Designing a minibinder for a bacterial Nudix hydrolase

The surface this binder covers on its target, a bacterial Nudix hydrolase domain-containing protein, spans strands, loops and a helix, mixing charged side chains with hydrophobic patches. A 68-residue minibinder lays its N-terminal loop and first helix across it. All structures and binding verdicts here are computed, not measured.

Target sequence: MDRIKTAGGIVFKDGKFLFIYKRGMWDLPKGKFKNGESEEETALIEVHEETGLPLEEIKIVERLIPTYYIKTIDGKHLQKKTWWFLMQFTGNPLTELVPALEEDIEECRWVSEDELEYILPAAHERIVYLFDYLKQLPVYRQLMDRQAVPA

Starting binder: QPVPLRPLTPLNMMIRYLRMIANDVLDDQEDREEIGDDGGNDEDNEIITFLKEMIYFLEQQEAEEEAQ

Modelled complex:
């Protein structure tokens, strides 16, 4: 069975999550493996390439669950698998997002938790599932608590 | 031009489902190229064109409803 491998990330900044608007759909940044790169390397590079975030301003916090599905093209079975990573933005608050227009990415946006209710119901089911998984992790509450209003 | 975040309606859910289908067909074309086959075919291109036309009409209807 042929396989296509991709990796991507959920990037967290100050209570917000990084989304891309690609071909009319909100999605997470991800891309295909290249040149023997690891899953972690691929995820970081694809976030950088698709959103303009400098590699030195993002870091992996935790490996998440992978998503995959199998489809048939011209009688051939194909597995598509994505390795996902939770990432923290560590850079300058003024760093600009630069959507990769050549990849049909029209906008990149930091999406607040309240805004997710407008995005996730229309997103791919695997993205919804991934966020449900993330919200159950202790690291999620720790990140959201650190962004709470300081005393 | 930031993409607006809208409450979901039956109309905008239909538009998004049609986009998802069109994007799946585009993904199939890219995946054919990745596994060494021909990327596009006339049937896929006709489906994409039809879906894009339907999406365009529904988007005009959505814009008219929001202007009311």
């Amino acid at each position: 069975m042929d396989r296509i491998k991709t990796a991507g990330g959920i990037v967290f900044k100050d209570g917000k999550f990084l989304f891309i608007y690609k071909r009319g759909m909100w999605d997470l940044p991800k891309g295909k493996f290249k040149n023997g790169e690891s899953e972690e390397e691929t995820a970081l590079i694809e976030v950088h390439e698709e959103t303009g975030l400098p590699l030195e301003e993002i870091k992996i916090v935790e490996r998440l669950i992978p998503t995959y599905y199998i489809k048939t093209i011209d009688g051939k079975h194909l597995q598509k698998k994505t390795w996902w990573f939770l990432m923290q933005f560590t850079g300058n608050p003024l760093t600009e997002l630069v959507p990769a227009l050549e990849e049909d990415i029209e906008e990149c946006r930091w999406v607040s938790e309240d805004e997710l209710e407008y995005i996730l119901p229309a997103a791919h089911e695997r993205i919804v599932y991934l966020f449900d998984y993330l919200k159950q992790l202790p690291v999620y509450r720790q990140l959201m608590d650190r962004q709470a209003v300081p005393a | 031009q930031p993409v607006p975040l809208r409450p979901l309606t039956p109309l905008n859910m239909m538009i998004r489902y049609l986009r998802m289908i069109a994007n799946d067909v585009l993904d199939d074309q890219e995946d054919r190229e990745e596994i060494g086959d021909d990327g596009g075919n006339d049937e896929d291109n006709e489906i994409i064109t039809f879906l894009k036309e339907m999406i365009y009409f529904l988007e005009q209807q959505e814009a008219e409803e929001e202007a009311q």

Edits always refer to the binder. Each variant is built on and compared with the current lead, initially the starting binder.

1. Problem: Loop residue V3 rests on target Y21 and W26, while helix residue N23 hydrogen-bonds to target R23's backbone. I need a binder at least as good as the current lead. Does V3T/N23S clear that bar? Solution: No, it is predicted to fall short. T3 keeps valine's contacts and adds a hydrogen bond to target E107, but the shorter S23 loses its bond, the likelier cost.

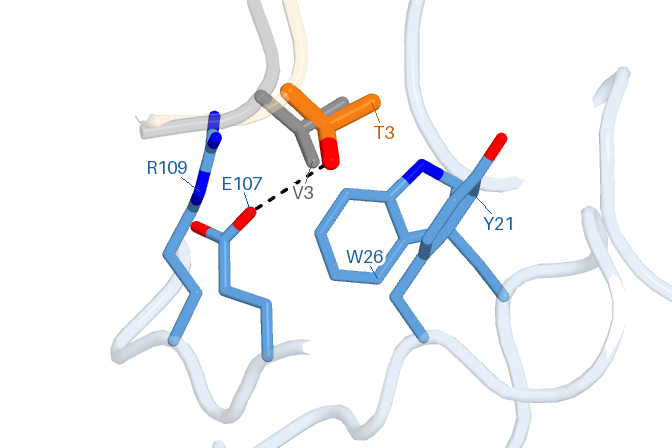
V3T beside target Y21, W26, E107 and R109, with the old side chain gray, the new one orange and target residues blue. Dashes in these pictures mark polar contacts in a single prediction; a bond that most other predictions lack is treated as absent in the text.

2. Problem: In the first helix, R16 touches target A122, and D31 forms salt bridges with target K71 and K80. Can R16M/D31Q out-bind the current lead? Solution: No, its predicted binding is weaker. M16 adds contact with target P121, but neutral Q31 forms neither salt bridge. The lysines probably favor an acidic partner.

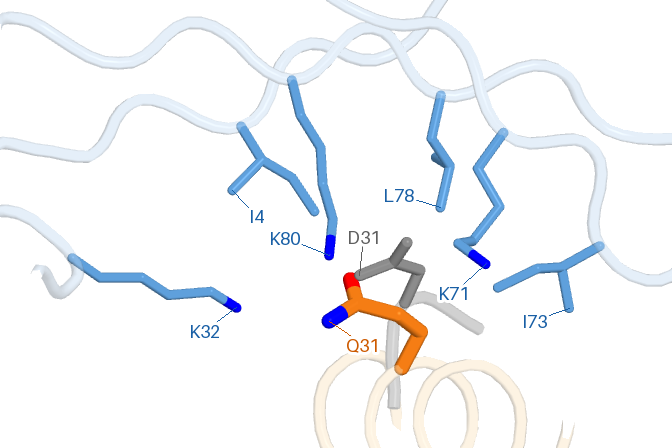
D31Q with target I4, K71, I73 and K80.

3. Problem: Loop residue L5 lies against target W26, E115, Y118 and I119, and helix residue L26 against target R23. What does L5M/L26H do to affinity? Solution: It reduces predicted affinity. M5 trades target W26 for R109, and H26 still meets target R23, but binder N23 loses its hydrogen bond. Either leucine may fit better than its replacement.

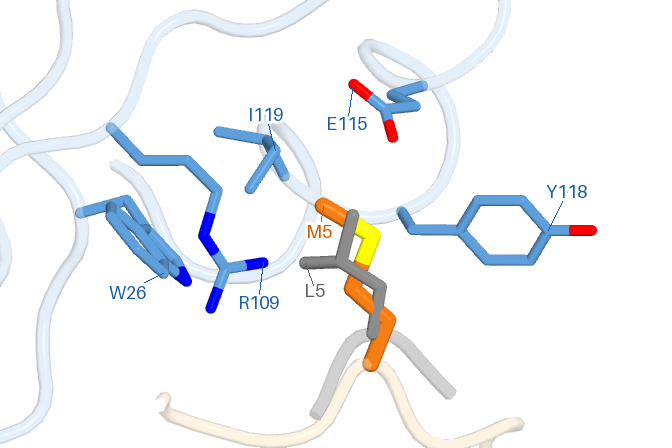
L5M with target W26, R109, E115, Y118 and I119.

4. Problem: V3 and L5 both touch target W26, and V3's backbone hydrogen-bonds to target E107 and R109. Is V3Y/L5Y a stronger binder? Solution: No, it is predicted to be far weaker. Y3 has no stable contact, and Y5 retains only target Y118. Two aromatic rings are probably too bulky for this stretch.

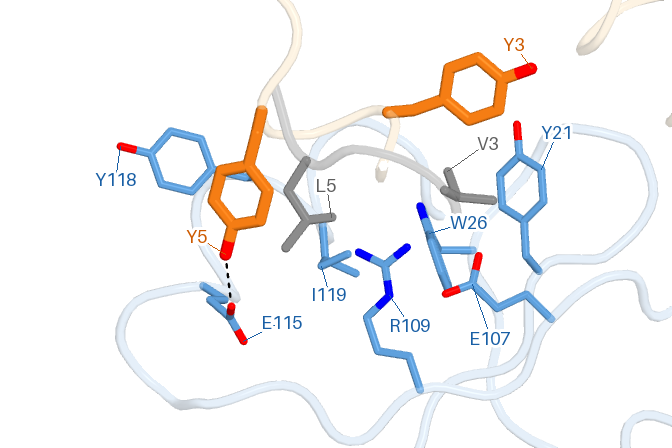
V3Y and L5Y with target Y21, W26, Y118 and I119.

5. Problem: R16 touches target A122, while R19, a helical turn along, meets target G24 and M25 and hydrogen-bonds to G24's backbone. Is binding impaired by R16V/R19H? Solution: Not at all; predicted binding is enhanced, and this becomes the current lead. V16 keeps target A122, while H19 bonds to target R23's backbone instead. Shedding two flexible, positive side chains near that arginine may help, though neither edit is tested alone.

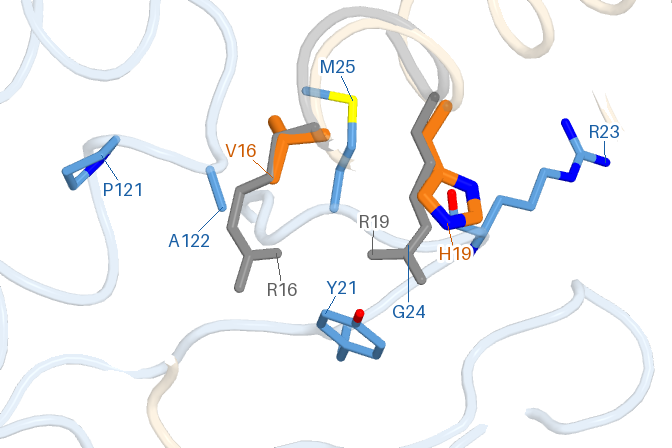
R16V and R19H with target R23, G24, M25 and A122.

6. Problem: V3 holds the loop against target Y21 and W26, and L8 rests on target P121. Would you keep V3N/L8S or drop it? Solution: Drop it; predicted binding suffers. N3 has no lasting contact, and S8 only grazes the proline. These polar replacements probably give up useful hydrophobic packing.

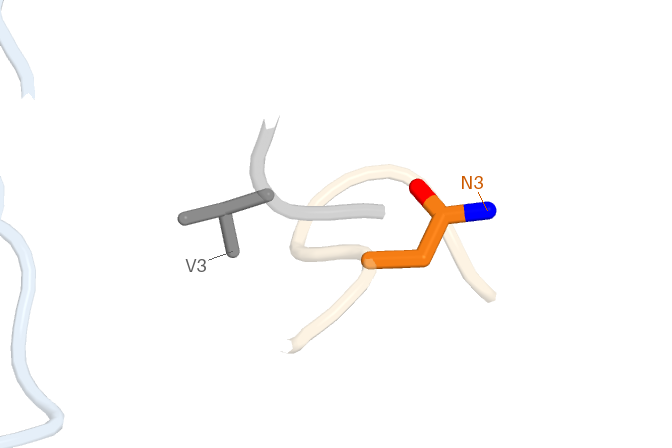
V3N, with the old binder laid onto the new pose and no target residue near enough to draw.

7. Problem: In the first helix, D24 brushes target H124, while R32 touches target I73 and forms a salt bridge with target D74. Does D24A/R32G at least match the current lead? Solution: No, it is predicted to fall far short, with no reliable bound arrangement. Glycine cannot make that salt bridge and may loosen the helix, though D24A could contribute.

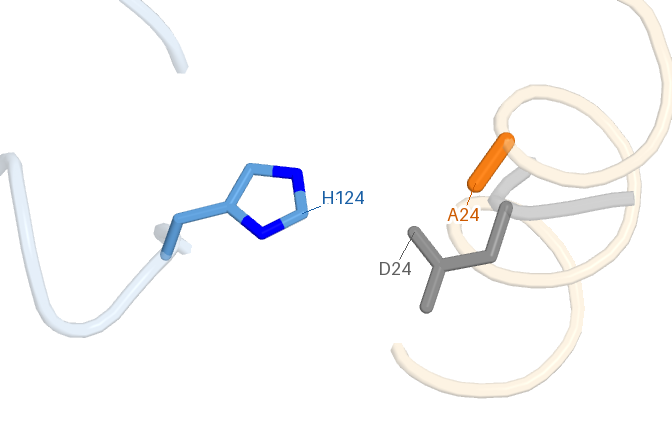
D24A near target H124, laid onto the current lead's pose.

8. Problem: Loop residue P2 skims target E107 and R109, and I35, ending the first helix, touches target D2. Can P2R/I35L out-bind the current lead? Solution: Yes, in the prediction it can, and it becomes the current lead. R2 forms a salt bridge with target E107, despite the like charge of nearby target R109. L35 additionally reaches target I4 and L78. Charge pairing, broader hydrophobic packing or both may explain the gain.

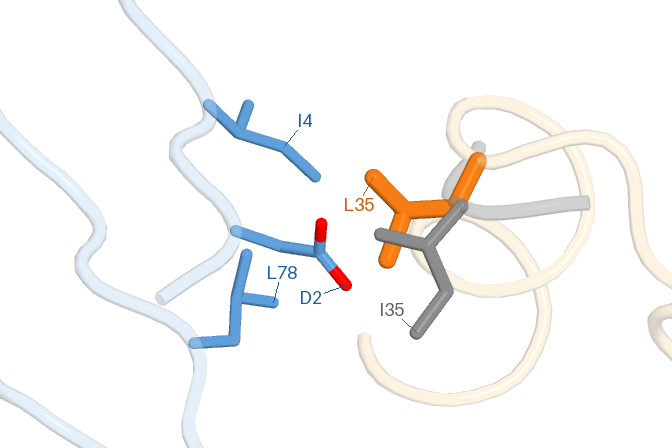
I35L with target D2, I4 and L78.

9. Problem: V3 still sits on target Y21 and W26, while E62, in the second helix, has no steady target contact. What does V3T/E62A do to affinity? Solution: It leaves predicted affinity about the same, so the current lead stays. Valine-shaped T3 again keeps the packing and hydrogen-bonds to target E107; A62 remains uninvolved. This points toward N23S as the first variant's problem, although the backgrounds differ.

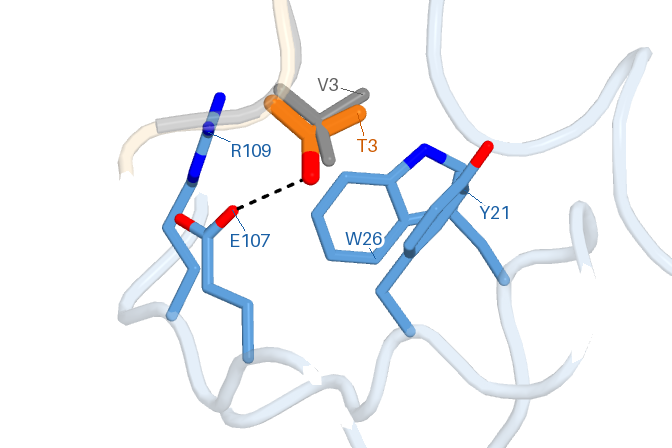
V3T with target Y21, W26, E107 and R109.

10. Problem: In the first helix, M13 grazes target P121 and E34 touches target I4. Is M13K/E34A a stronger binder? Solution: No, it is predicted to bind about as well, and is not carried forward. K13 makes no stable contact, and A34 just brushes target I4 and K32. Both original side chains seem peripheral.

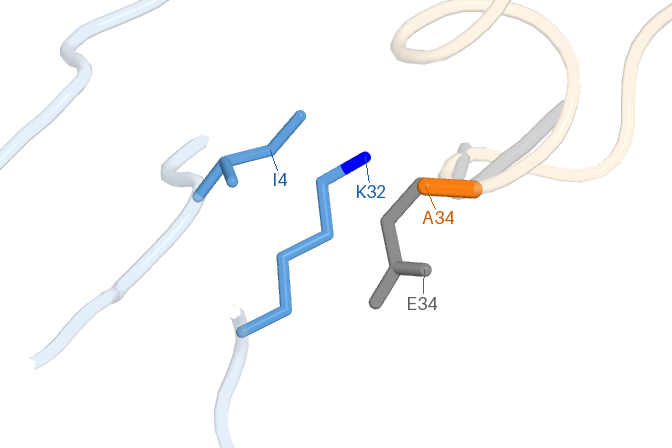
E34A with target I4 and K32.

11. Problem: Helix residue D28 forms a salt bridge with target K71, and D31 bridges to target K71 and K80. Is binding impaired by D28E/D31V? Solution: Yes, predicted binding is badly impaired, and no trustworthy pose emerges. E28 keeps its charge but is longer, while V31 is uncharged. As with D31Q, losing the acid between the lysines is the likelier cause.

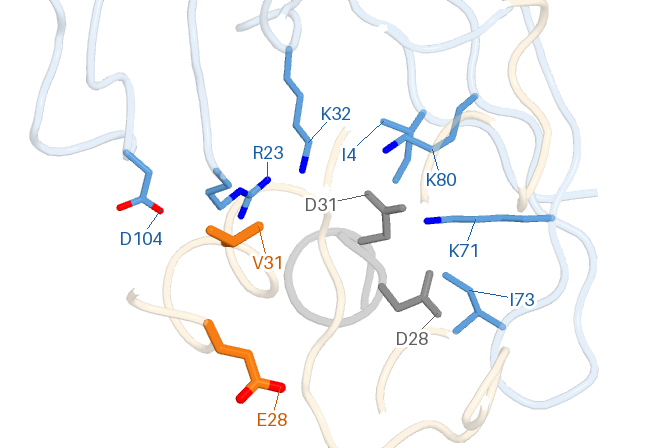
D28E and D31V near target K71, I73 and K80, laid onto the current lead's pose.

12. Problem: R2 pairs with target E107, and V16 touches target A122. Would you keep R2E/V16M or drop it? Solution: Drop it; computed binding suffers. E2 touches target R109 but loses the salt bridge, while M16 keeps target A122. Charge reversal is a plausible cause, but both variants containing M16 fare worse, so methionine may share the blame.

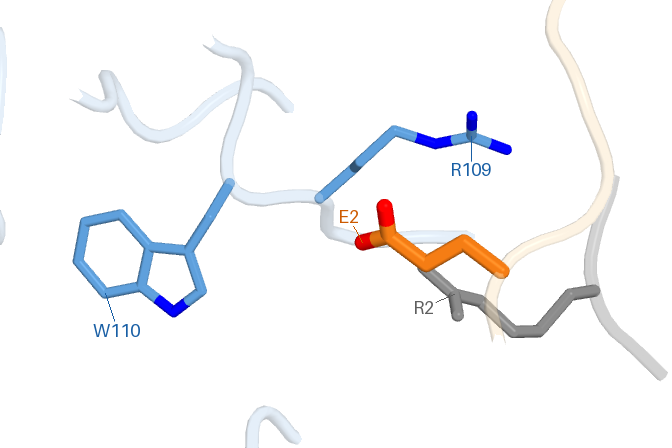
R2E with target R109 and W110, the old binder laid onto the new pose.

13. Problem: Loop residue R6 lightly touches target Y118, and L26 lies against target R23. Does R6M/L26D at least match the current lead? Solution: No, it is predicted to fall far short and has no dependable pose. Aspartate may lose leucine's nonpolar packing along the arginine, or R6 may matter more than its light contact suggests.

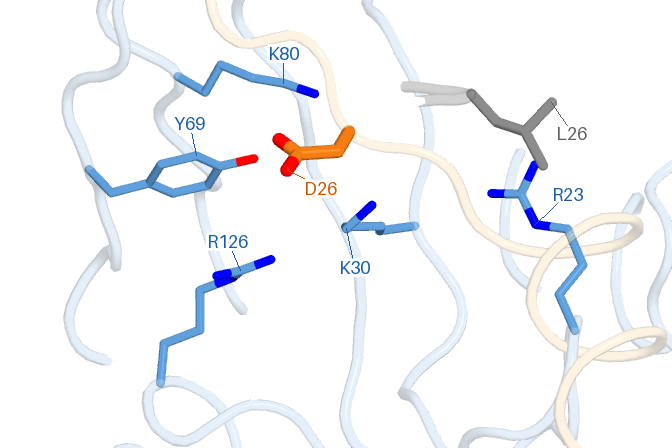
L26D near target R23, K30 and Y69, laid onto the current lead's pose.

14. Problem: V3 rests on target Y21 and W26, while Q60, in the second helix, makes no stable target contact. Can V3I/Q60E out-bind the current lead? Solution: No, the prediction is a tie, and the current lead stays. I3 preserves the packing and backbone bonds, adding a touch on target E107; E60 remains uninvolved. Valine, threonine and isoleucine all branch at the beta carbon, a shape that seems to fit here.

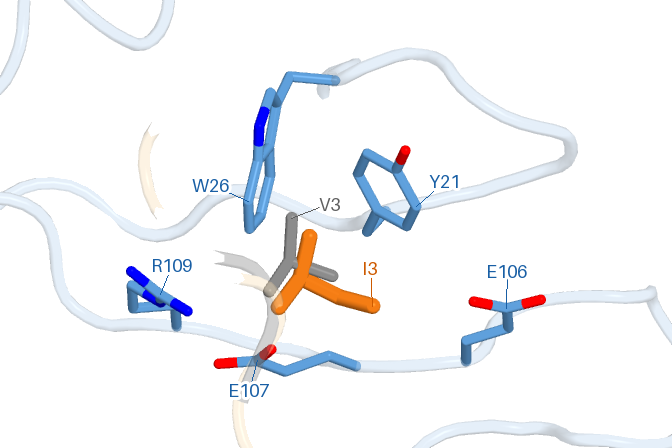
V3I with target Y21, W26, E107 and R109.

15. Problem: R6 brushes target Y118, and helix residue E34 touches target I4. What does R6D/E34P do to affinity? Solution: It sharply reduces predicted affinity, leaving no credible pose. Since alanine is tolerated at 34, proline may be distorting the helix. However, both variants replacing R6 lose their pose, so that edit remains suspect.

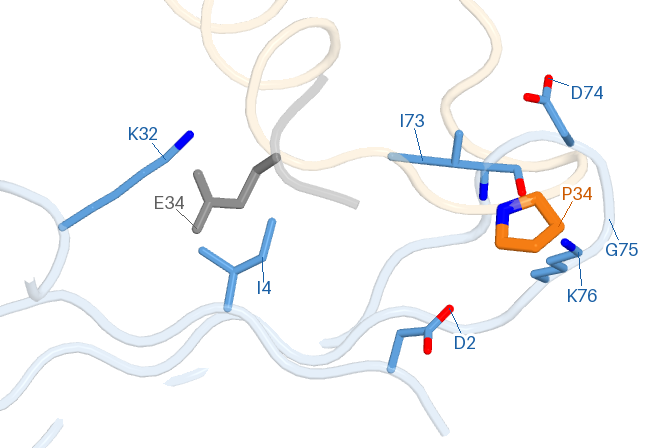
E34P near target D2, I4 and K32, laid onto the current lead's pose.

16. Problem: E34 contacts target I4, while F57, in the second helix, has no steady target contact. Is E34A/F57I a stronger binder? Solution: No, it is expected to bind about as well, so the current lead stays. A34 touches target K32 instead, and I57 remains uninvolved. Again, the glutamate seems dispensable.

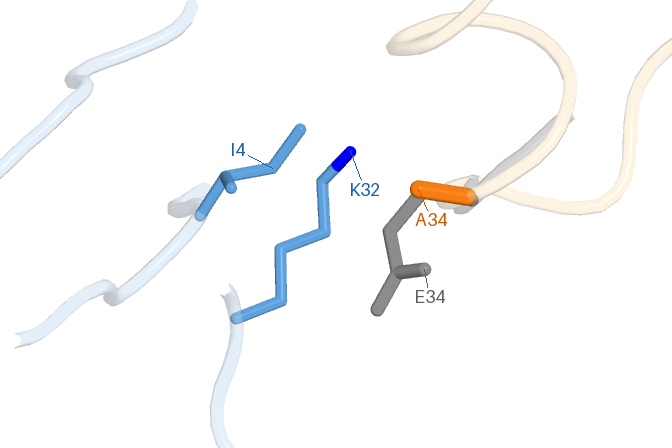
E34A with target I4 and K32.

The best design is variant 8, carrying P2R/R16V/R19H/I35L. Its interface is modelled confidently, and its predicted binding is far better than the starting binder's.

Final binder: QRVPLRPLTPLNMMIVYLHMIANDVLDDQEDREELGDDGGNDEDNEIITFLKEMIYFLEQQEAEEEAQ

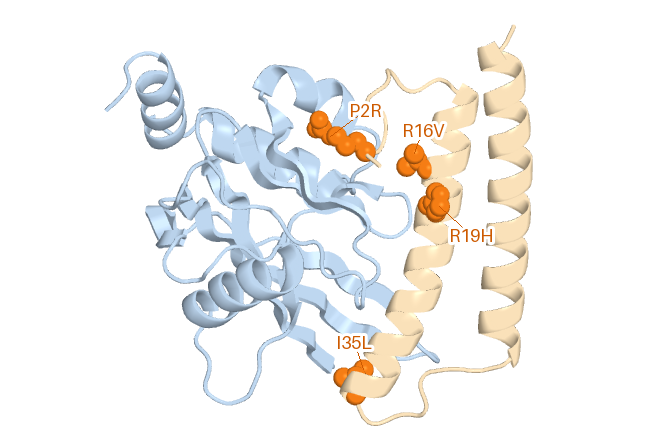
The final complex, with the target pale blue, the binder pale orange and side chains that differ from the start as orange spheres.

What does this target want? In the binder's loop, the predictions favor arginine at 2 beside target E107, a compact beta-branched residue at 3 on target Y21 and W26, and leucines at 5 and 8 against target Y118 and P121.

Along the first helix, they favor V16 on target A122, with H19 and N23 hydrogen-bonding to target R23's backbone and L26 against its side chain. Farther on, they favor aspartates at 28 and 31 facing target K71 and K80, R32 paired with target D74, and L35 on target I4 and L78. Positions 13, 57, 60 and 62 tolerate the changes tried, and 34 accepts alanine.

Because edits come in pairs, individual blame is uncertain, but the predictions discourage tyrosines at 3 and 5, removing the charge at 31, replacing R6, and putting glycine or proline in the binding helix.